Client: This site mixes exposed leucine, tryptophan and tyrosine side chains with charged and polar groups, spread over strands and loops. How can a binder cover the greasy parts without burying polar groups unpaired? The target is a WGR domain-containing protein from a Candidatus Competibacteraceae bacterium, possibly just one domain of it.

Target sequence: MQSTPHTQPTTMIYAVDTWQHLRWHKDTRYYDAQLHQDLWGQWVLTCAWGRRNSKLGQVRHTPCETYQQGLDLLQATIKRRKQRGYVLVES

Starting nanobody: QVQLVESGGGLVQAGGSLRLSCAASERTISDMPVGWFRQAPGKEREFVAAISPSEGRTDYADSVKGRFTISRDNNKNTISLQMNSLKPEDTAVYYCAAEEVTLFLSSLRVEFHWGQGTQVTVSS

A model of the two together, with the target as the first chain:
Amino acid sequence: MQSTPHTQPTTMIYAVDTWQHLRWHKDTRYYDAQLHQDLWGQWVLTCAWGRRNSKLGQVRHTPCETYQQGLDLLQATIKRRKQRGYVLVES
Amino acid sequence: QVQLVESGGGLVQAGGSLRLSCAASERTISDMPVGWFRQAPGKEREFVAAISPSEGRTDYADSVKGRFTISRDNNKNTISLQMNSLKPEDTAVYYCAAEEVTLFLSSLRVEFHWGQGTQVTVSS
């Protein structure tokens, strides 16, 4: 079985001006979605949700192979939040 | 909030070595990905190396692989960059960074924390 070494690094430049941050409310609940890069430059969609002003909440990280894949996931999230009655409060 | 301070920079001849250190305070960084970046005059800041908190995964820019080694010491709340076989193109201000993801009272923050940098100059 042949495998490519996974430790091959890349040189990354952070395009912070293209990162996205959207936040929604519905009644006492919130949903937060951020498309950003990690230290390795990998695109990640990080989502959090729960009740507002609670110390309880959930966080999910979804690695993305490309910025465009991240945008597609974010667009799907926007559509789903709207369908579920969330109101965008920050973008 | 975490504070990062780099040290160990200086003037060195090509082929020489330097060891950079980054001391963290105000908060432990043992649970954070941390890394080193550099910026030469007139250029954008670029990735040099990073190390994960749990699995010890390290990654390096192609230009430094085999010459530089990143490490962390959780007891001292520090990270280090051992730089060997230095070349003039390694001349830059070197920054350490930590990635913090926090969820506090429904506020999700994704932040990079940066030090102020330490100058490395490699003469031929």

Consultant: The structures and outcomes I describe are all computed predictions about the interface, not measurements. Numbering runs sequentially along each chain, without an antibody scheme.

Initially, binder Pro33, Ala50, Ser52 and Asp59 gather around the target loop bearing Leu39 and Trp40. The binder's CDR3 stretches across the target's strands to the loop around Asn53, while framework Phe37 and Phe47 meet target Tyr14 and Met12.

Client: What does P33R+D59N do, in CDR1 and CDR2?

Consultant: It ranks far worse than the start. Binder Pro33 originally rests against target Leu39 and Trp40, and binder Asp59 hydrogen-bonds to that tryptophan. The variant cannot be placed reliably, so its contacts are unknown. A long, charged arginine may suit this hydrophobic loop poorly, but neither mutation is isolated.

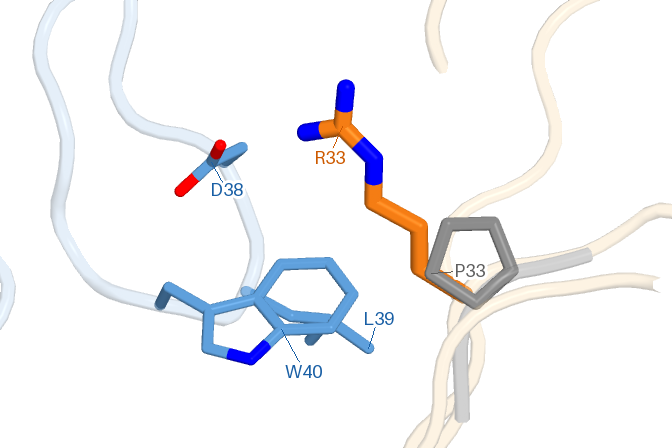
P33R laid onto the earlier design's pose near target Asp38, Leu39 and Trp40, with the old side chain gray, the new one orange and target residues blue. Only one of the repeated predictions is pictured each time, with dashes for its possible hydrogen bonds; the description keeps to bonds found in a majority of the models.

Client: And D59G+A97P?

Consultant: That pair is predicted to be harmless, without gain, so the starting design stays. Binder Gly59 gives up the hydrogen bond to target Trp40, while Pro97 in CDR3 settles against target Leu39, which binder Phe37 releases. Binder Ser106 also loses a hydrogen bond to target Arg23. The Trp40 bond seems dispensable, unless the proline compensates.

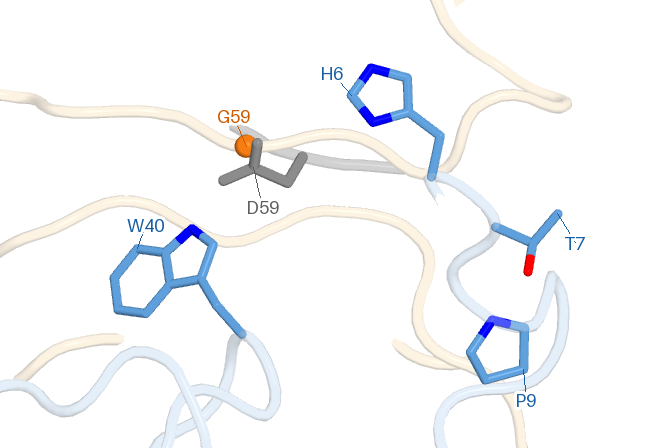
D59G with target His6, Thr7, Pro9 and Trp40.

Client: How does P33L+L105P fare?

Consultant: It is a much poorer predicted binder. Binder Pro33 had touched target Leu39 and Trp40, and Leu105 in CDR3 had lain along target Ser54 and Lys55; now no trustworthy arrangement emerges. Leucine might crowd the first site, or proline might restrict the CDR3 backbone.

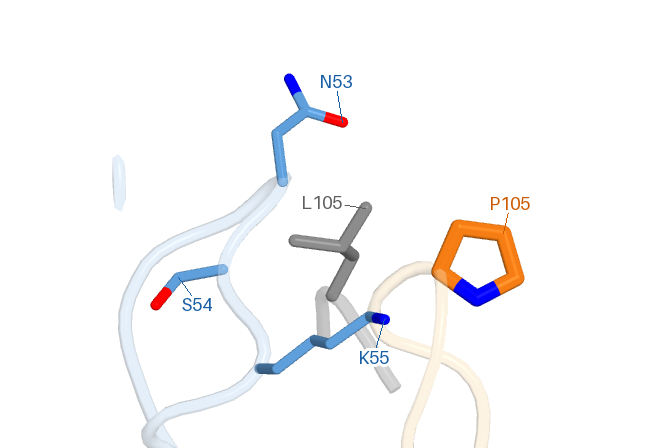
L105P beside target Asn53, Ser54 and Lys55.

Client: What about P33D+S106G?

Consultant: This ranks better and becomes the best design so far. Binder Asp33 keeps proline's contacts with target Leu39 and Trp40. In CDR3, Gly106 retains the backbone hydrogen bond to target Arg23 but sheds serine's other bonds, to Arg23 and Asn53, and its packing against Tyr30 and Arg52.

Elsewhere, binder Arg57 gains a salt bridge to target Asp38, and binder Glu99 loses its bond to the backbone of target Leu39. The bridge or glycine's backbone freedom may outweigh the losses, though the two mutations cannot be separated.

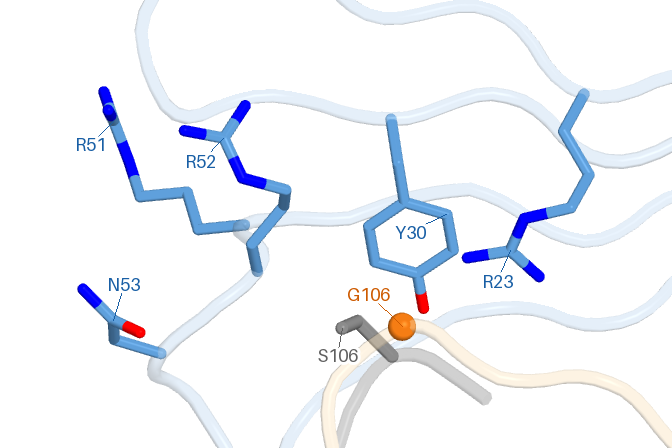
S106G among target Arg23, Tyr30, Arg51, Arg52 and Asn53.

Client: On that background, what comes of V101I+L105R in CDR3?

Consultant: The ranking hardly moves, and neither is kept. Binder Ile101 meets target His61 as valine did. Binder Arg105 only grazes target Arg52 and Asn53, where leucine had covered Asn53 through Lys55, suggesting that this packing contributes little.

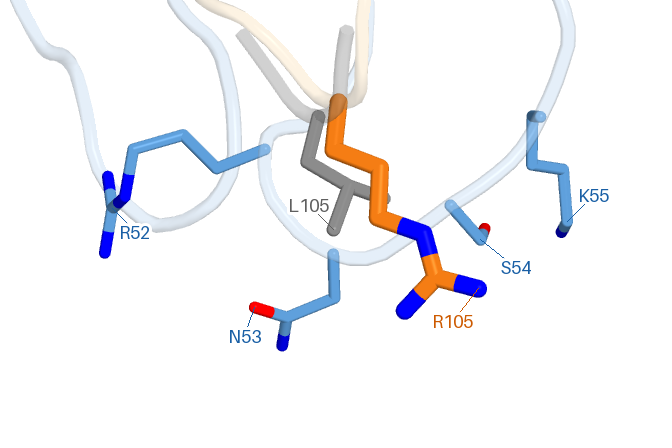
L105R with target Arg52, Asn53, Ser54 and Lys55.

Client: And L103F+L108Q, in the same loop?

Consultant: Together they are predicted to destabilize the complex severely. Binder Leu103 had covered target Tyr30, Ala48, Gly57 and Val59, and binder Leu108 had nestled among target Asp32, Gln34, Thr46 and Ala48. The variant's placement is uncertain. Plausibly this strand surface prefers aliphatic side chains to a rigid ring or a polar amide.

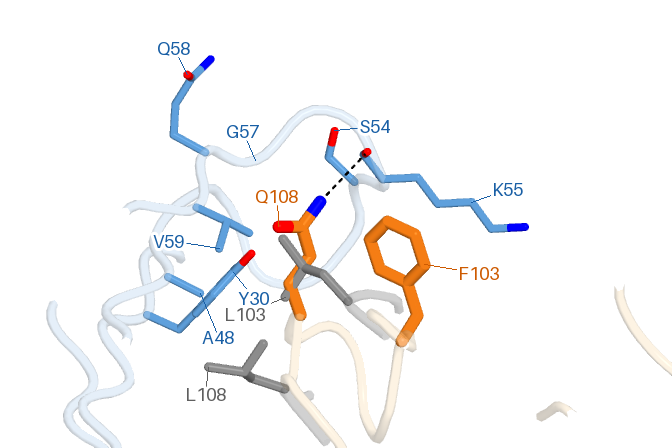
L103F+L108Q with target Tyr30, Ala48, Ser54, Lys55, Gly57, Gln58 and Val59.

Client: What happens with E99L+V101I?

Consultant: It is computed to be favorable, and both CDR3 mutations carry forward. Binder Leu99 contacts target Asp38 and Leu39, as glutamate did, and binder Ile101 stays on target His61. Since V101I brought no gain alongside L105R, E99L is the likelier contributor. It removes a negative charge beside target Asp38 and offers Leu39 a hydrophobic neighbor. The improvement comes despite binder Arg57 losing its salt bridge.

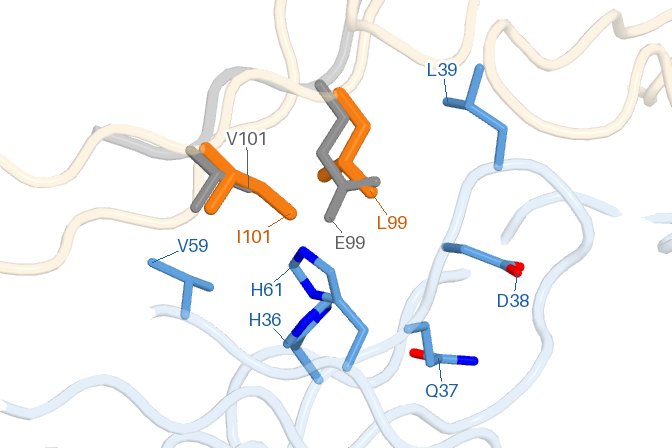
E99L+V101I near target His36, Gln37, Asp38, Leu39, Val59 and His61.

Client: How about I51W+D59W in CDR2?

Consultant: That ranks worse than the best design so far. Binder Ile51 only brushed target Trp40, and Trp51 finds no consistent partner. Binder Trp59 touches target Trp40 without aspartate's hydrogen bond, and binder Asp33 loses that ring as Ser52 and Glu55 reach it. The added bulk seems to rearrange the packing unprofitably.

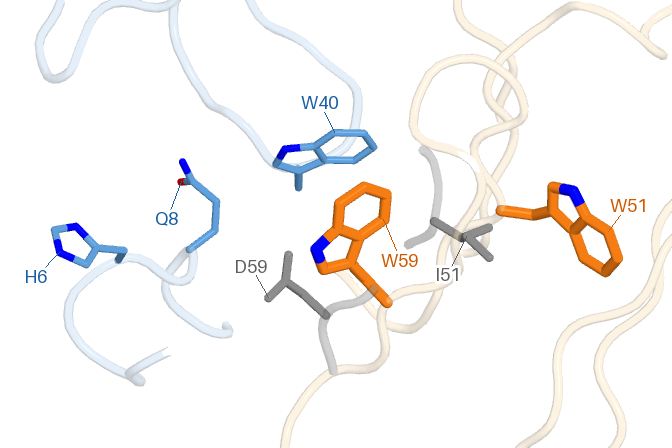
I51W+D59W with target His6, Gln8 and Trp40.

Client: What is predicted for L103S+G106Y?

Consultant: It is computed to be highly unfavorable. Binder Ser103 abandons leucine's patch around target Ala48 and Val59. Binder Tyr106 leans on target Tyr30 and Arg52, replacing glycine's bond to Arg23, and the backbone bond of binder Leu108 switches from target Gln34 to Asp32. Lost hydrophobic cover and a shifted loop could both contribute.

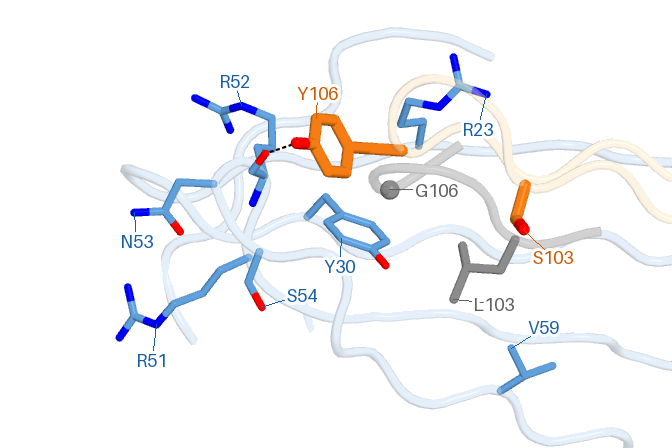
L103S+G106Y with target Arg23, Tyr30, Arg51 through Ser54, and Val59.

Client: And D33S+I101T?

Consultant: This variant is a poorer predicted binder. Binder Ser33 keeps target Leu39 and Trp40 and even adds a hydrogen bond to Asp38, while binder Thr101 still meets target His61. These contacts don't explain the decline, although threonine offers less nonpolar surface than isoleucine.

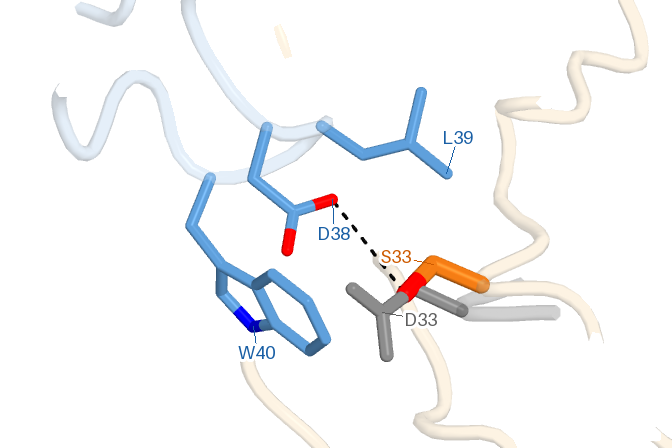
D33S beside target Asp38, Leu39 and Trp40.

Client: Where does R57M+V110Y land?

Consultant: It ranks far worse. Arg57 in CDR2 had rested on target Trp40, and Val110 in CDR3 on target Gln34 and His36. With no dependable model of the new interface, I can only suggest that tyrosine is too large for valine's place against the strand.

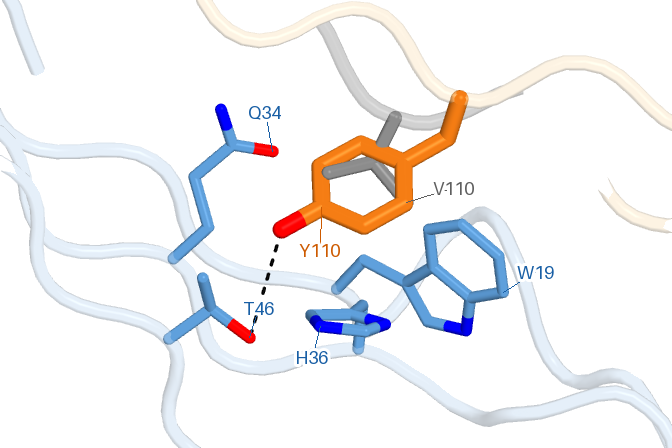
V110Y with target Trp19, Gln34, His36 and Thr46.

Client: What about D33S+L108T?

Consultant: The pair is predicted to be very harmful, leaving the binding geometry unresolved. Binder Ser33 preserved aspartate's packing on target Leu39 and Trp40 in the earlier, milder setback, so suspicion falls on L108T. Short, polar threonine may fail to fill leucine's seat over target Thr46 and Ala48.

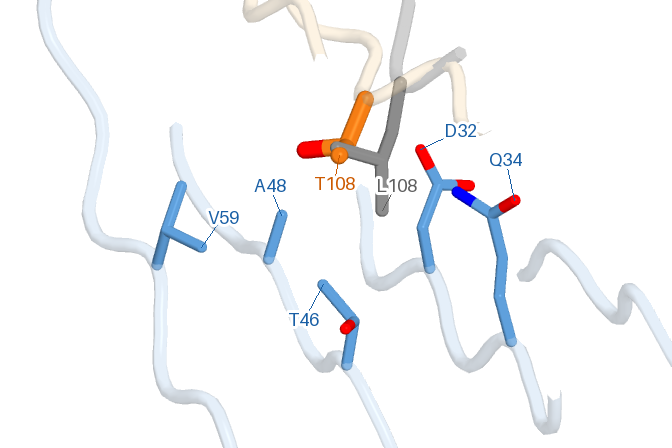
L108T among target Asp32, Gln34, Thr46, Ala48 and Val59.

Client: And D33F+D59N?

Consultant: It is predicted to destabilize the complex greatly. Binder Phe33 contacts target Asp38 and Leu39, whereas aspartate touched Leu39 and Trp40. Binder Asn59 remains against target Trp40 but lacks the hydrogen bond. Because the variant with D59G tolerated losing that bond, bulk at position 33 is the stronger suspect.

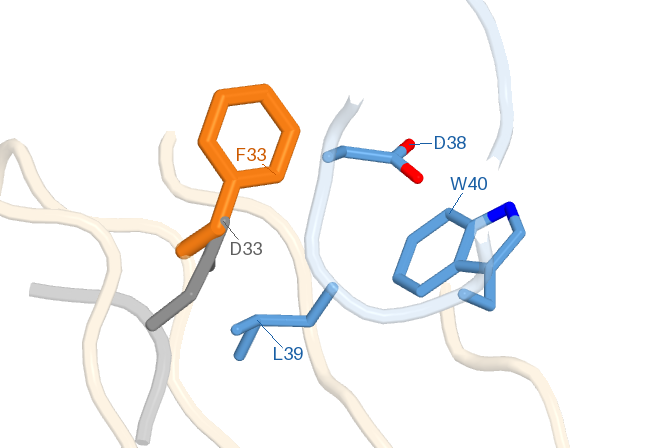
D33F near target Asp38, Leu39 and Trp40.

Client: How does I51Y+L105S compare?

Consultant: It is computed to be neutral and is not adopted. Binder Tyr51, like isoleucine, scarcely reaches target Trp40. Binder Ser105 trades leucine's packing for a light touch on target Asn53 and Ser54, again suggesting that leucine is optional here.

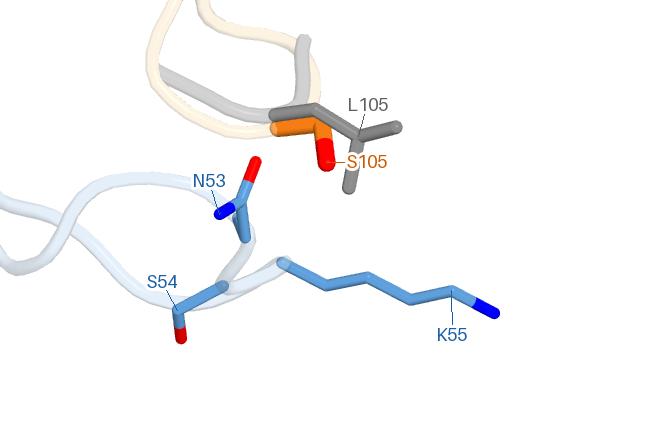
L105S alongside target Asn53, Ser54 and Lys55.

Client: What follows from S107G+F112L in CDR3?

Consultant: It gives a better predicted binder, now the best design so far. Binder Leu112 keeps only target Tyr14, where phenylalanine also reached Gln37, Asp38 and Leu39. Binder Gly107, like serine, makes only glancing contact.

Its neighbors change, however. Binder Gly106 now forms a backbone-to-backbone hydrogen bond with target Arg52, and the backbone of binder Leu108 bonds to target Asp32, while binder Leu103 leaves target Tyr30 and Ala48. A second glycine may let the loop pair its polar backbone better, but either mutation could be responsible.

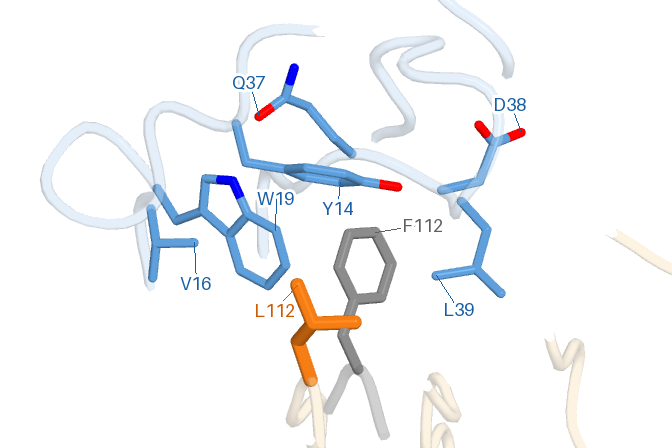
F112L with target Tyr14, Val16, Trp19, Gln37, Asp38 and Leu39.

Client: And V34Y+A97G, in CDR1 and CDR3?

Consultant: That is computed to be unfavorable. Both binder positions merely skim target Leu39 before and after, so the contacts offer no explanation. The nanobody's own internal packing might be disturbed.

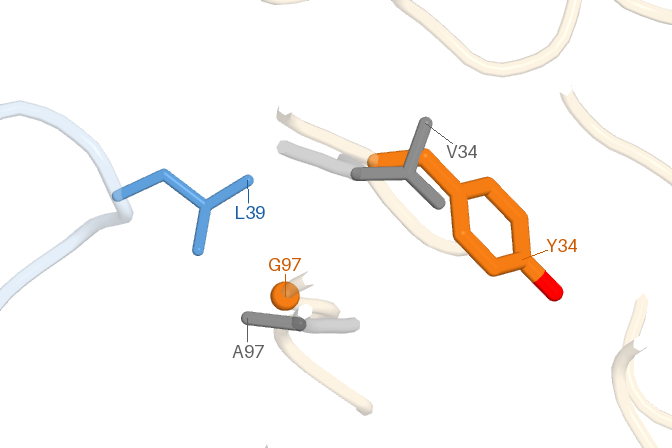
V34Y+A97G beside target Leu39.

Client: What does L99P+G106L do?

Consultant: It ranks much worse, and no convincing complex emerges. Binder Leu99 had lain against target Asp38 and Leu39, with binder Gly106 bonded to the backbone of target Arg52. Both replacements narrow the backbone's options, which could keep CDR3 from taking its shape.

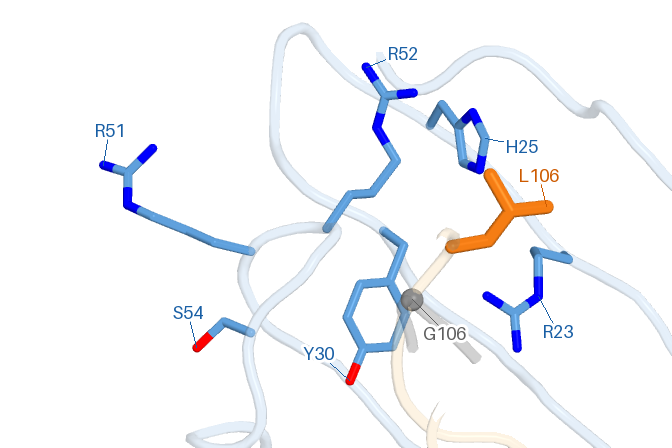
G106L among target Arg23, His25, Tyr30, Arg51, Arg52 and Ser54.

Client: How about S52N+I101A?

Consultant: This pair is predicted to be harmful. In CDR2, Asn52 stays at the fringe of target Trp40, as serine did. Binder Ala101 hardly reaches target His61, against which isoleucine packed, so the shortened side chain is the more evident cost.

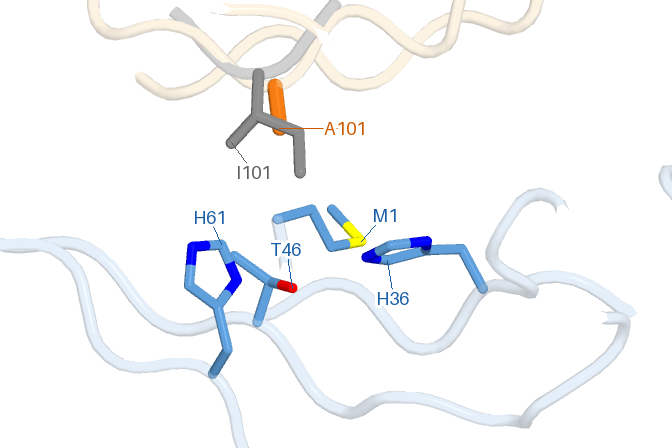
I101A with target Met1, His36, Thr46 and His61.

Client: And L99R+G106Y?

Consultant: The result is a far poorer predicted binder. Binder Arg99 still contacts target Asp38 and Leu39, but without a salt bridge. Binder Tyr106 exchanges the backbone bond to target Arg52 for packing against Arg23. Binder Ile101 loses target His61, although binder Leu112 gains target Trp19. The larger side chains may displace the loop.

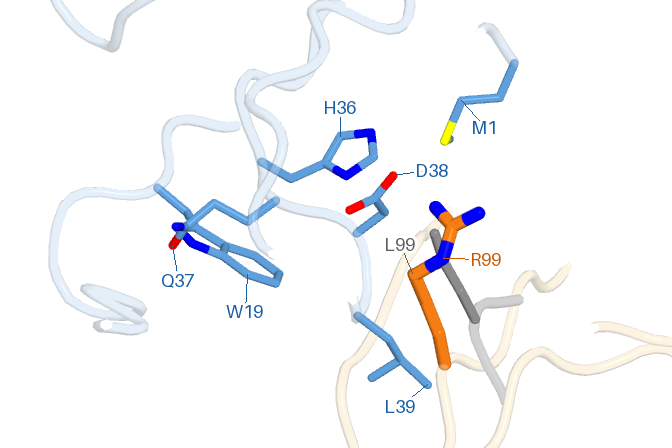
L99R near target Met1, Trp19, His36, Gln37, Asp38 and Leu39.

Client: Which design comes out best overall?

Consultant: The one carrying P33D+E99L+V101I+S106G+S107G+F112L. It ranks far better than the start, and its interface is confidently modelled.

Final sequence: QVQLVESGGGLVQAGGSLRLSCAASERTISDMDVGWFRQAPGKEREFVAAISPSEGRTDYADSVKGRFTISRDNNKNTISLQMNSLKPEDTAVYYCAALEITLFLGGLRVELHWGQGTQVTVSS

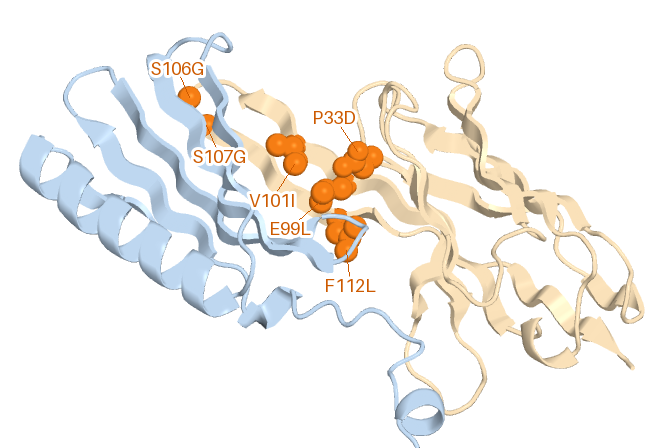
The whole final complex, with the target pale blue, the binder pale orange and side chains that differ from the start as orange spheres.

Client: So what does this target want from a binder?

Consultant: The predictions favor aliphatic side chains along a CDR3 whose backbone is free to hydrogen-bond, though paired mutations make each assignment an inference. Binder Leu108 sits over target Thr46 and Ala48, with backbone bonds to Asp32 and Gln34. Around it, binder Leu103 covers target Gly57 and Val59, Ile101 meets target His61, Val110 meets target Gln34 and His36, and Leu99 lies beside target Asp38 and Leu39. Glycines suit binder positions 106 and 107, and leucine suffices at 112 against target Tyr14.

Around target Leu39 and Trp40, the favored arrangement is a compact Asp33 in the binder, supported by its Phe37, Phe47, Ala50 and Asp59. Binder position 105 appears more forgiving, accepting serine or arginine.

The predictions argue against bulk at binder positions 33, 106 and 110, polar replacements at 103 and 108, phenylalanine at 103, alanine or threonine at 101, arginine at 99, and proline at 99 or 105. They favor side chains that fit the surface over ones that simply touch more of it.